The target was the transcriptional activator HlyU from a Candidatus Competibacteraceae bacterium.

Target sequence: MAIGSLFKKFLGAGASTPPAAETVDYNGYQIQPQPKQQGGQFVTAGIIRKTIGEQLKEQTFIRADTHTSFDDACAHSVRKAQQIIDEQGDRLFEH

Starting antibody Fv, with heavy (HC) and light (LC) chains each numbered sequentially: VH: DVQLQESGPGLVKPSQSLSLTCTVTGYSITSGNSWNWIRQFPGNELEWMGYIDHKGDTSYNPSLKSRISITRDTSKNQFFLQLNPVTTEDTATYYCARMSSLNEMLDYWGQGTLVTVSA VL: DIKMTQSPSLMSASPGEKVTMTCSASSSVVIVYWYQQKPRSSPKPWIYLGSPYTSGVPARFSGSGSGTSYSLTISSMEAEDAATYYCQQNPEGTATFGAGTKLEIK

All structures and binding outcomes below were computed, and none was measured.

The first step introduced LC G50E/T54S, which according to the prediction made the binder far better at holding the target. Neither CDR-L2 position had a persistent target contact before or after, so the contacts did not explain the gain. Both mutations were kept.

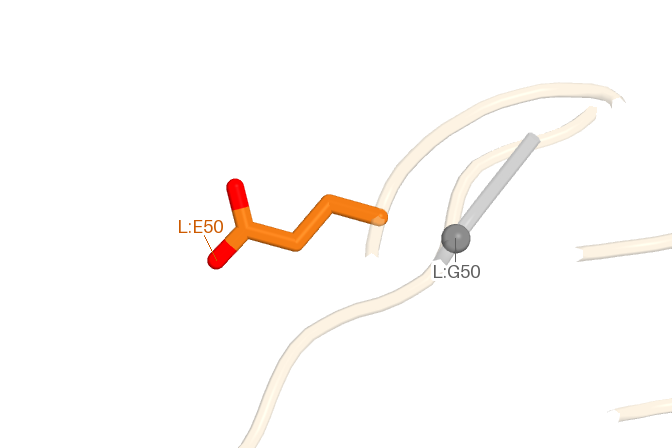
LC G50E, with the old side chain gray and the new one orange; target residues, blue in other close-ups, are too distant to appear. Here and below, any dashes link polar atoms that lie close in one sampled model; some don't hold up in repeat predictions, and the text doesn't count them.

Predicted affinity for the next variant, HC Y27F/S100Y, fell sharply against the best design so far. In CDR-H1, HC Tyr27 had rested against target Arg91, which phenylalanine only grazed. In CDR-H3, HC Tyr100 gained a hydrogen bond to the backbone of target Leu92 and contact with His95, apparently without compensating. The pair was discarded.

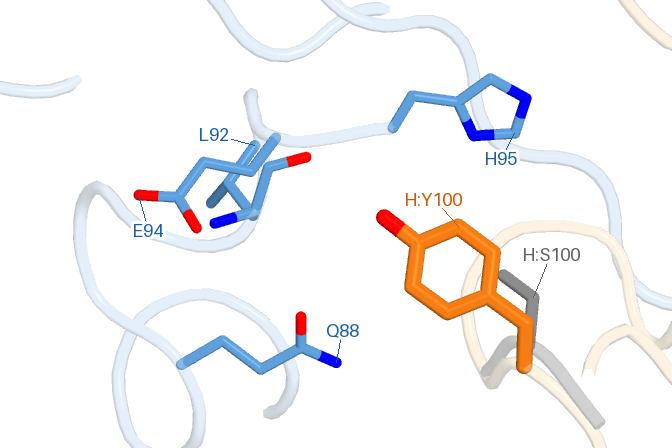
HC S100Y with target Gln88, Leu92, Glu94 and His95.

Under HC G26Q/G32Y, modelled binding was much worse. In CDR-H1, the HC Gly26 backbone had hydrogen-bonded to target Arg91, while HC Gly32 had brushed target Glu87 and Gln88. The loop may need glycine's small size or flexibility, but the variant could not be placed reliably. It was dropped.

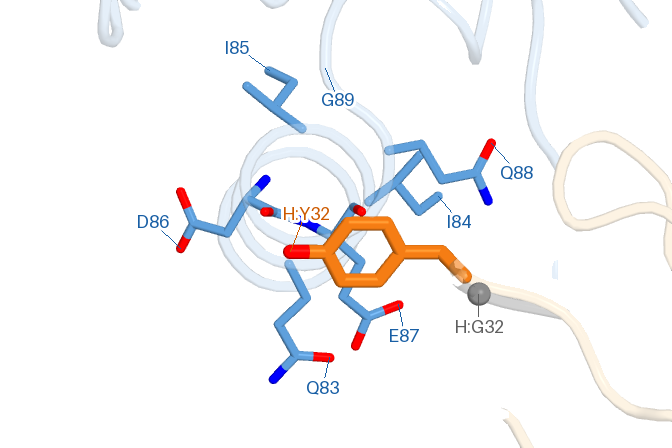
HC G32Y laid onto the earlier pose, with target residues Gln83 through Gly89.

LC V29L/S51F was predicted to improve the binder's hold. LC residue 29, in CDR-L1, still only skimmed target Gln38, and LC residue 51, in CDR-L2, remained without a steady partner. The larger hydrophobic side chains may have adjusted their loops, since contacts formed nearby: LC Val30 with target Thr66, LC Ile31 with target Ala64, and LC Leu49 with target Lys36. Both mutations were carried forward.

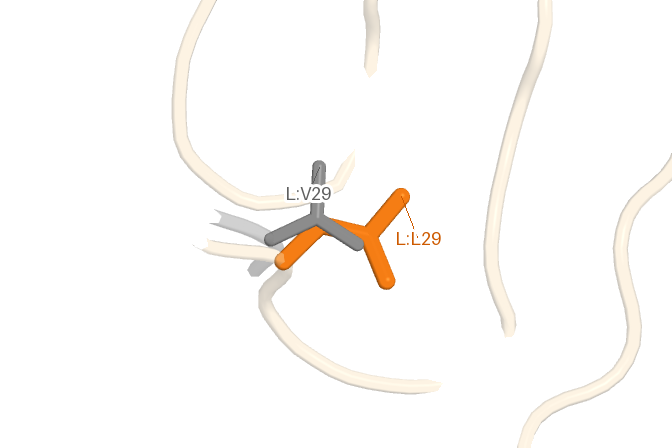
LC V29L, with no target residue near enough to draw.

Computed affinity for HC R98Y/LC V30R dropped steeply, and the pair was rejected. HC Arg98, in CDR-H3, had scarcely reached target His95, but LC Val30 had nestled against target Val43, Ala64 and Thr66, with a backbone hydrogen bond to Gln38. A long, charged arginine may fit that patch poorly, although no dependable pose emerged to show it.

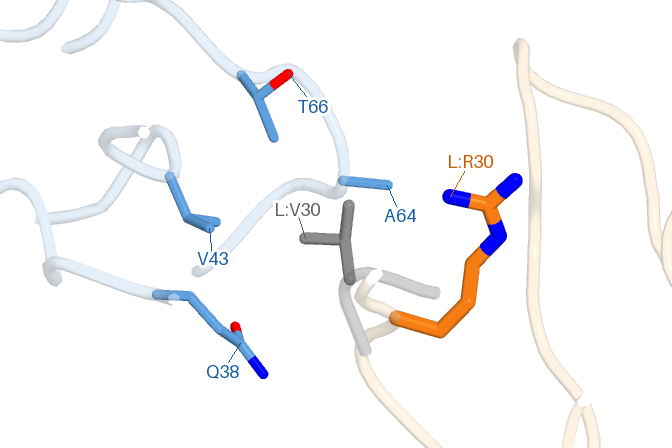
LC V30R with target Gln38, Val43, Ala64 and Thr66.

With HC S31A/N33Q in CDR-H1, predicted binding was far worse. HC residue 31 stayed in marginal contact with target Glu87 and Gln88, whereas HC Gln33 lost the hydrogen bond that asparagine had made to target Gln88. The extra methylene plausibly misplaced the amide. Neither mutation was kept.

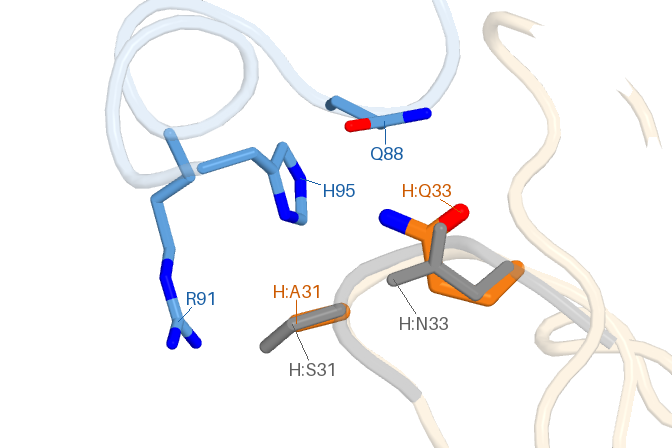
HC S31A/N33Q with target Gln88, Arg91 and His95, the old binder laid onto the new pose.

According to the prediction, HC Y27D/LC L49T weakened the binder's hold. HC Asp27 exchanged aromatic packing against target Arg91 for a salt bridge, and the shorter LC Thr49 hardly reached target Lys36 and Ile62, where leucine had packed. The charge pair apparently did not repay the lost nonpolar contact, and the variant was set aside.

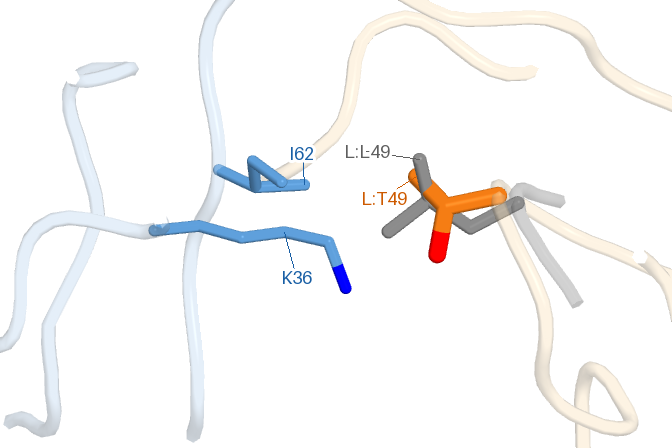
LC L49T with target Lys36 and Ile62.

Predicted affinity for HC S101I/LC A95I went down. In CDR-H3, HC Ile101 kept the backbone hydrogen bond to target Arg63 but traded serine's bond to Gln88 for packing against Ile84. HC Tyr27 picked up a bond to target Gln88, while LC residue 95, in CDR-L3, still made no lasting contact. Isoleucine may have been too bulky for the HC site. The pair was dropped.

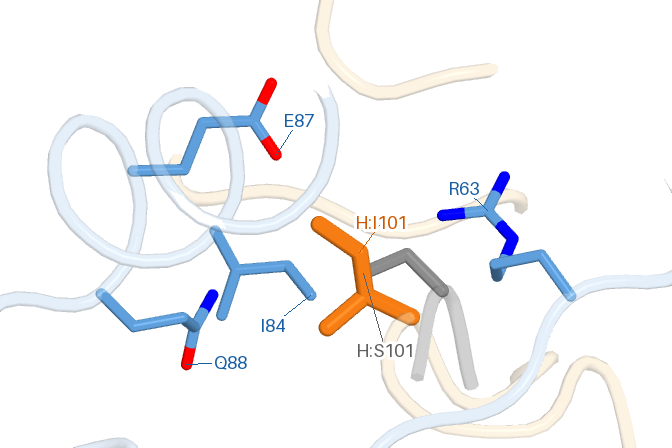
HC S101I with target Arg63, Ile84, Glu87 and Gln88, the old binder laid onto the new pose.

Under HC S101D/L102P, computed binding was much poorer. HC Asp101 formed a salt bridge with target Arg63 but sat near Glu87, whose like charge probably repelled it. HC Pro102 retained leucine's packing against target Gln59, Phe61 and Ile84 but lost His95, and HC Glu104 lost its hydrogen bond to the target Ala64 backbone. Both mutations were discarded.

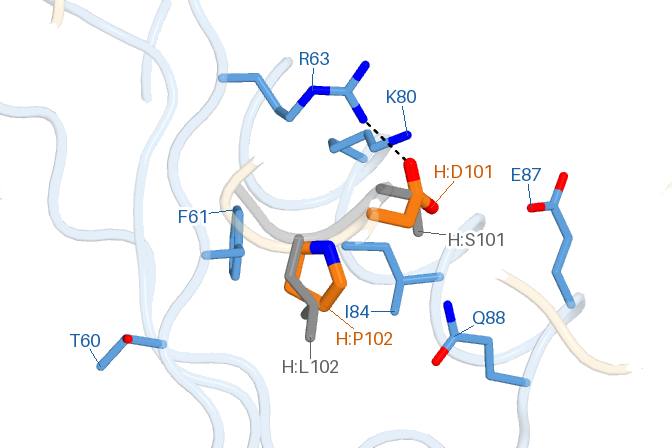
HC S101D/L102P with target residues including Phe61, Arg63, Ile84 and Glu87.

HC G32Y/LC I31T was predicted to loosen the hold greatly and was not retained. HC Tyr32 leaned on target Glu87, while the smaller, more polar LC Thr31 gave up isoleucine's packing against target Ile62, Arg63 and Ala64. The binder shifted, losing the contacts of HC Gly26 and Tyr27 with target Arg91 and the hydrogen bond from HC His54, in CDR-H2, to target Glu87.

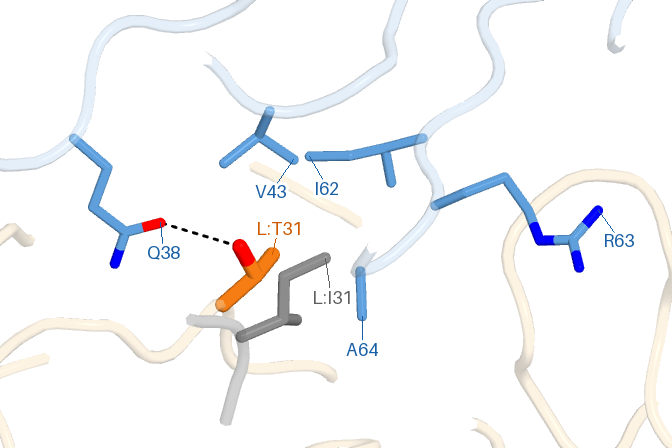
LC I31T with target Gln38, Val43, Ile62, Arg63 and Ala64.

Expected affinity for LC L29I/A95R went up. Neither new side chain touched the target steadily, which suggested an indirect effect. LC Glu50, introduced earlier, now formed a salt bridge with target Lys36, and LC Val30 packed against target Gln38. HC Ser101 exchanged its hydrogen bond to target Gln88 for contact with Ile84. This became the best design so far.

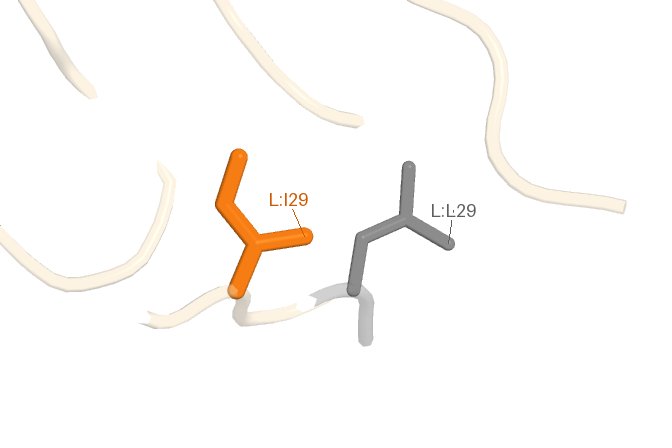
LC L29I, with no target residue within drawing range.

With HC G32Q/LC Y53H, modelled binding was far weaker. HC Gln32 lay against target Glu87, perhaps displacing HC His54, which lost its hold on that residue. The hydrogen bond to target Gln88 passed from HC Asn33 to HC Ser101. In CDR-L2, LC His53 lacked tyrosine's packing against target His95. The pair was rejected.

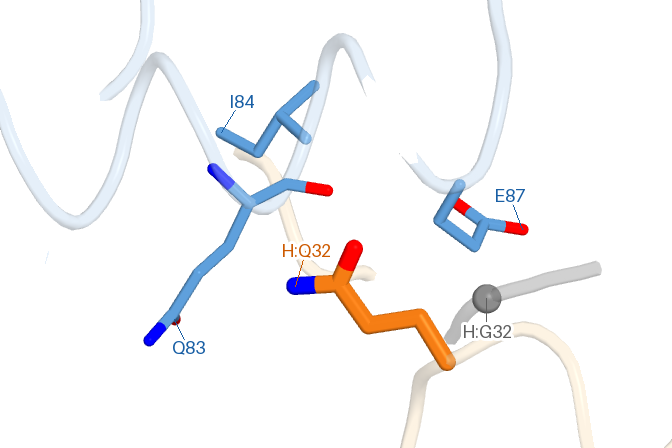
HC G32Q with target Gln83, Ile84 and Glu87.

In the prediction, HC L102Y/LC F51W made the binder much worse at holding the target. HC Tyr102 kept leucine's contacts and added hydrogen bonds to target Gln88 and the Leu92 backbone, while LC residue 51 remained unengaged. However, CDR-H1 lost its contacts with target Arg91 and Gln88, suggesting that the larger ring was accommodated at that loop's expense. Neither mutation was kept.

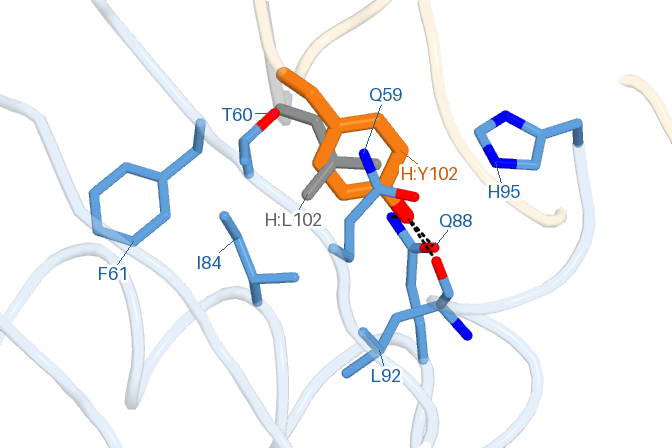
HC L102Y with target residues including Gln59, Phe61, Ile84, Gln88 and Leu92.

Predicted affinity for HC N33Y/S101V fell sharply. HC Tyr33 added contacts with target Glu87 and Gln88, and HC Val101 packed more widely than serine, reaching target Arg63, Gln83 and Glu87. Yet the CDR-H1 contacts with target Arg91 disappeared, as did the bond from HC His54 to target Glu87, and HC Glu104 approached the similarly charged target Asp65. The added bulk seemingly disturbed the wider fit, and the variant was dropped.

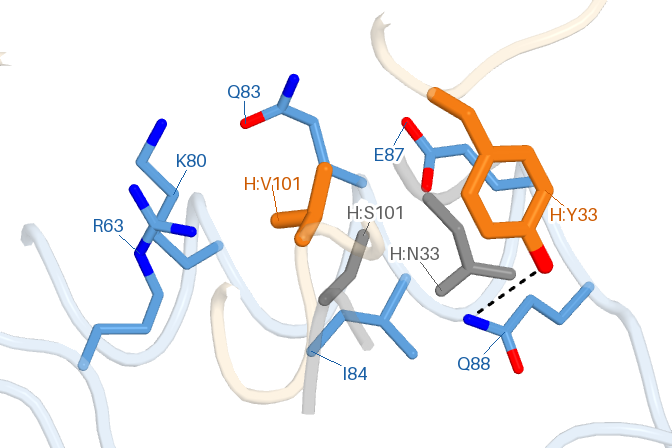
HC N33Y/S101V with target Arg63, Lys80, Gln83, Ile84, Glu87 and Gln88.

Under HC G26L/S100G, computed binding was far worse. HC Leu26 lost the backbone bond to target Arg91, and HC Gly100 lost serine's faint contact with target Arg63. HC Asn33 and His54 also released target Gln88 and Glu87, respectively. Removing one glycine and adding another may have reshaped the loops. The pair was discarded.

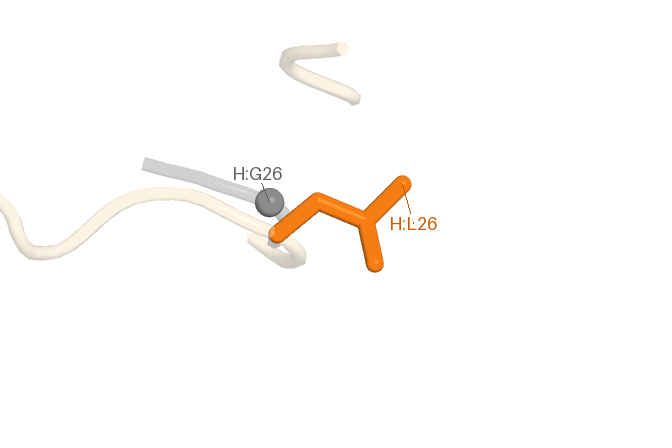
HC G26L, with no target residue close enough to show.

HC S101T/LC E50R was predicted to weaken the hold greatly. Charge reversal at LC residue 50 replaced the salt bridge to target Lys36 with a hydrogen bond to Gln38, and HC Thr101 bonded to target Gln88 instead of packing against Ile84. The LC gained contacts with target Gln38 and Val43, but HC Gly26, Asn33 and His54 lost their hydrogen bonds, apparently a poor exchange. Both mutations were rejected.

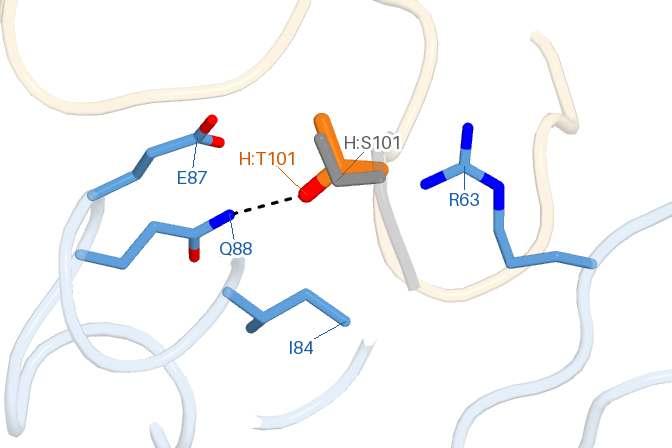
HC S101T with target Arg63, Ile84, Glu87 and Gln88.

Modelled affinity for HC L102I/LC Y33K dropped steeply, and the pair was not kept. HC Ile102 preserved leucine's contacts and added target His95, while LC Lys33, in CDR-L1, lost tyrosine's light touch on target Ala64. LC Val30 also left that alanine, and HC Ser101 switched from target Ile84 to Gln88. These modest changes did not readily explain so large a loss.

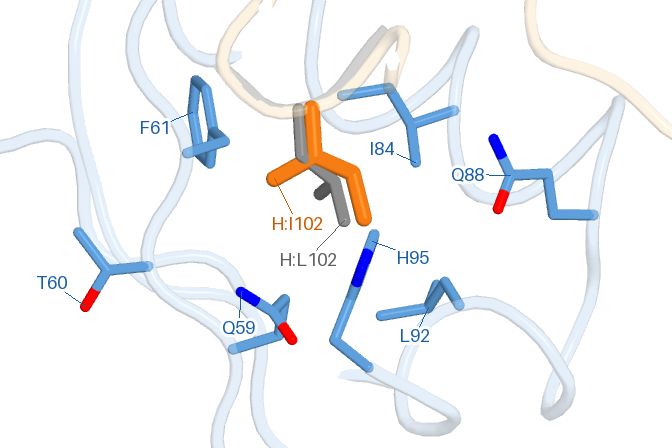
HC L102I with target residues including Gln59, Phe61, Ile84 and His95.

The best design overall came from the eleventh step and carried LC V29I/G50E/S51F/T54S/A95R with an unchanged HC. Its interface was modelled with confidence, and it was predicted to bind far better than the start.

Final sequence: VH: DVQLQESGPGLVKPSQSLSLTCTVTGYSITSGNSWNWIRQFPGNELEWMGYIDHKGDTSYNPSLKSRISITRDTSKNQFFLQLNPVTTEDTATYYCARMSSLNEMLDYWGQGTLVTVSA VL: DIKMTQSPSLMSASPGEKVTMTCSASSSIVIVYWYQQKPRSSPKPWIYLEFPYSSGVPARFSGSGSGTSYSLTISSMEAEDAATYYCQQNPEGTRTFGAGTKLEIK

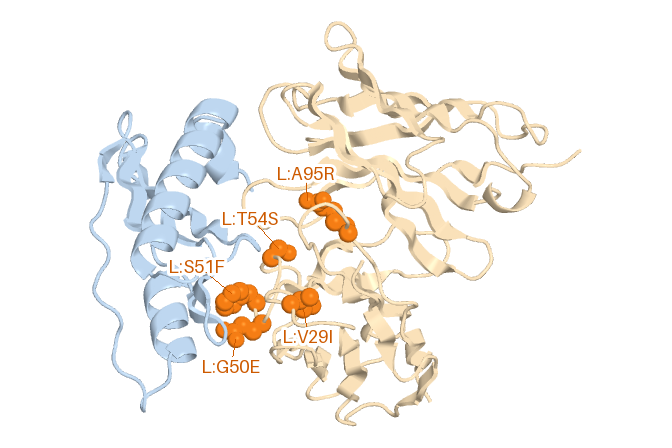
The final complex, with the target pale blue, the binder pale orange and side chains that differ from the start as orange spheres.

The predictions favored a CDR-H3 that bonded through its backbone to target Ile62 and Arg63. It carried a small serine at HC 101, leucine at HC 102 against target Gln59, Phe61 and Ile84, and an acidic HC Glu104 opposite target Arg63. Along the target helix, they favored HC Gly26 and aromatic HC Tyr27 at Arg91, with polar HC Asn33 at Gln88 and HC His54 at Glu87. On the other side, hydrophobic LC Val30, Ile31 and Tyr48 covered the target patch of Val43, Ile62, Ala64 and Thr66. LC Leu49 and acidic LC Glu50 met target Lys36, and aromatic LC Tyr53 met target His95.

Because mutations came in pairs, no single effect was isolated. Still, the predictions disfavored variants that replaced the CDR-H1 glycines or HC Leu102, enlarged HC Asn33 or Ser101, shortened the hydrophobic LC contacts, or put arginine at LC 30 or 50, even when new contacts formed. They favored preserving the central contacts and varying the LC loop positions just outside them.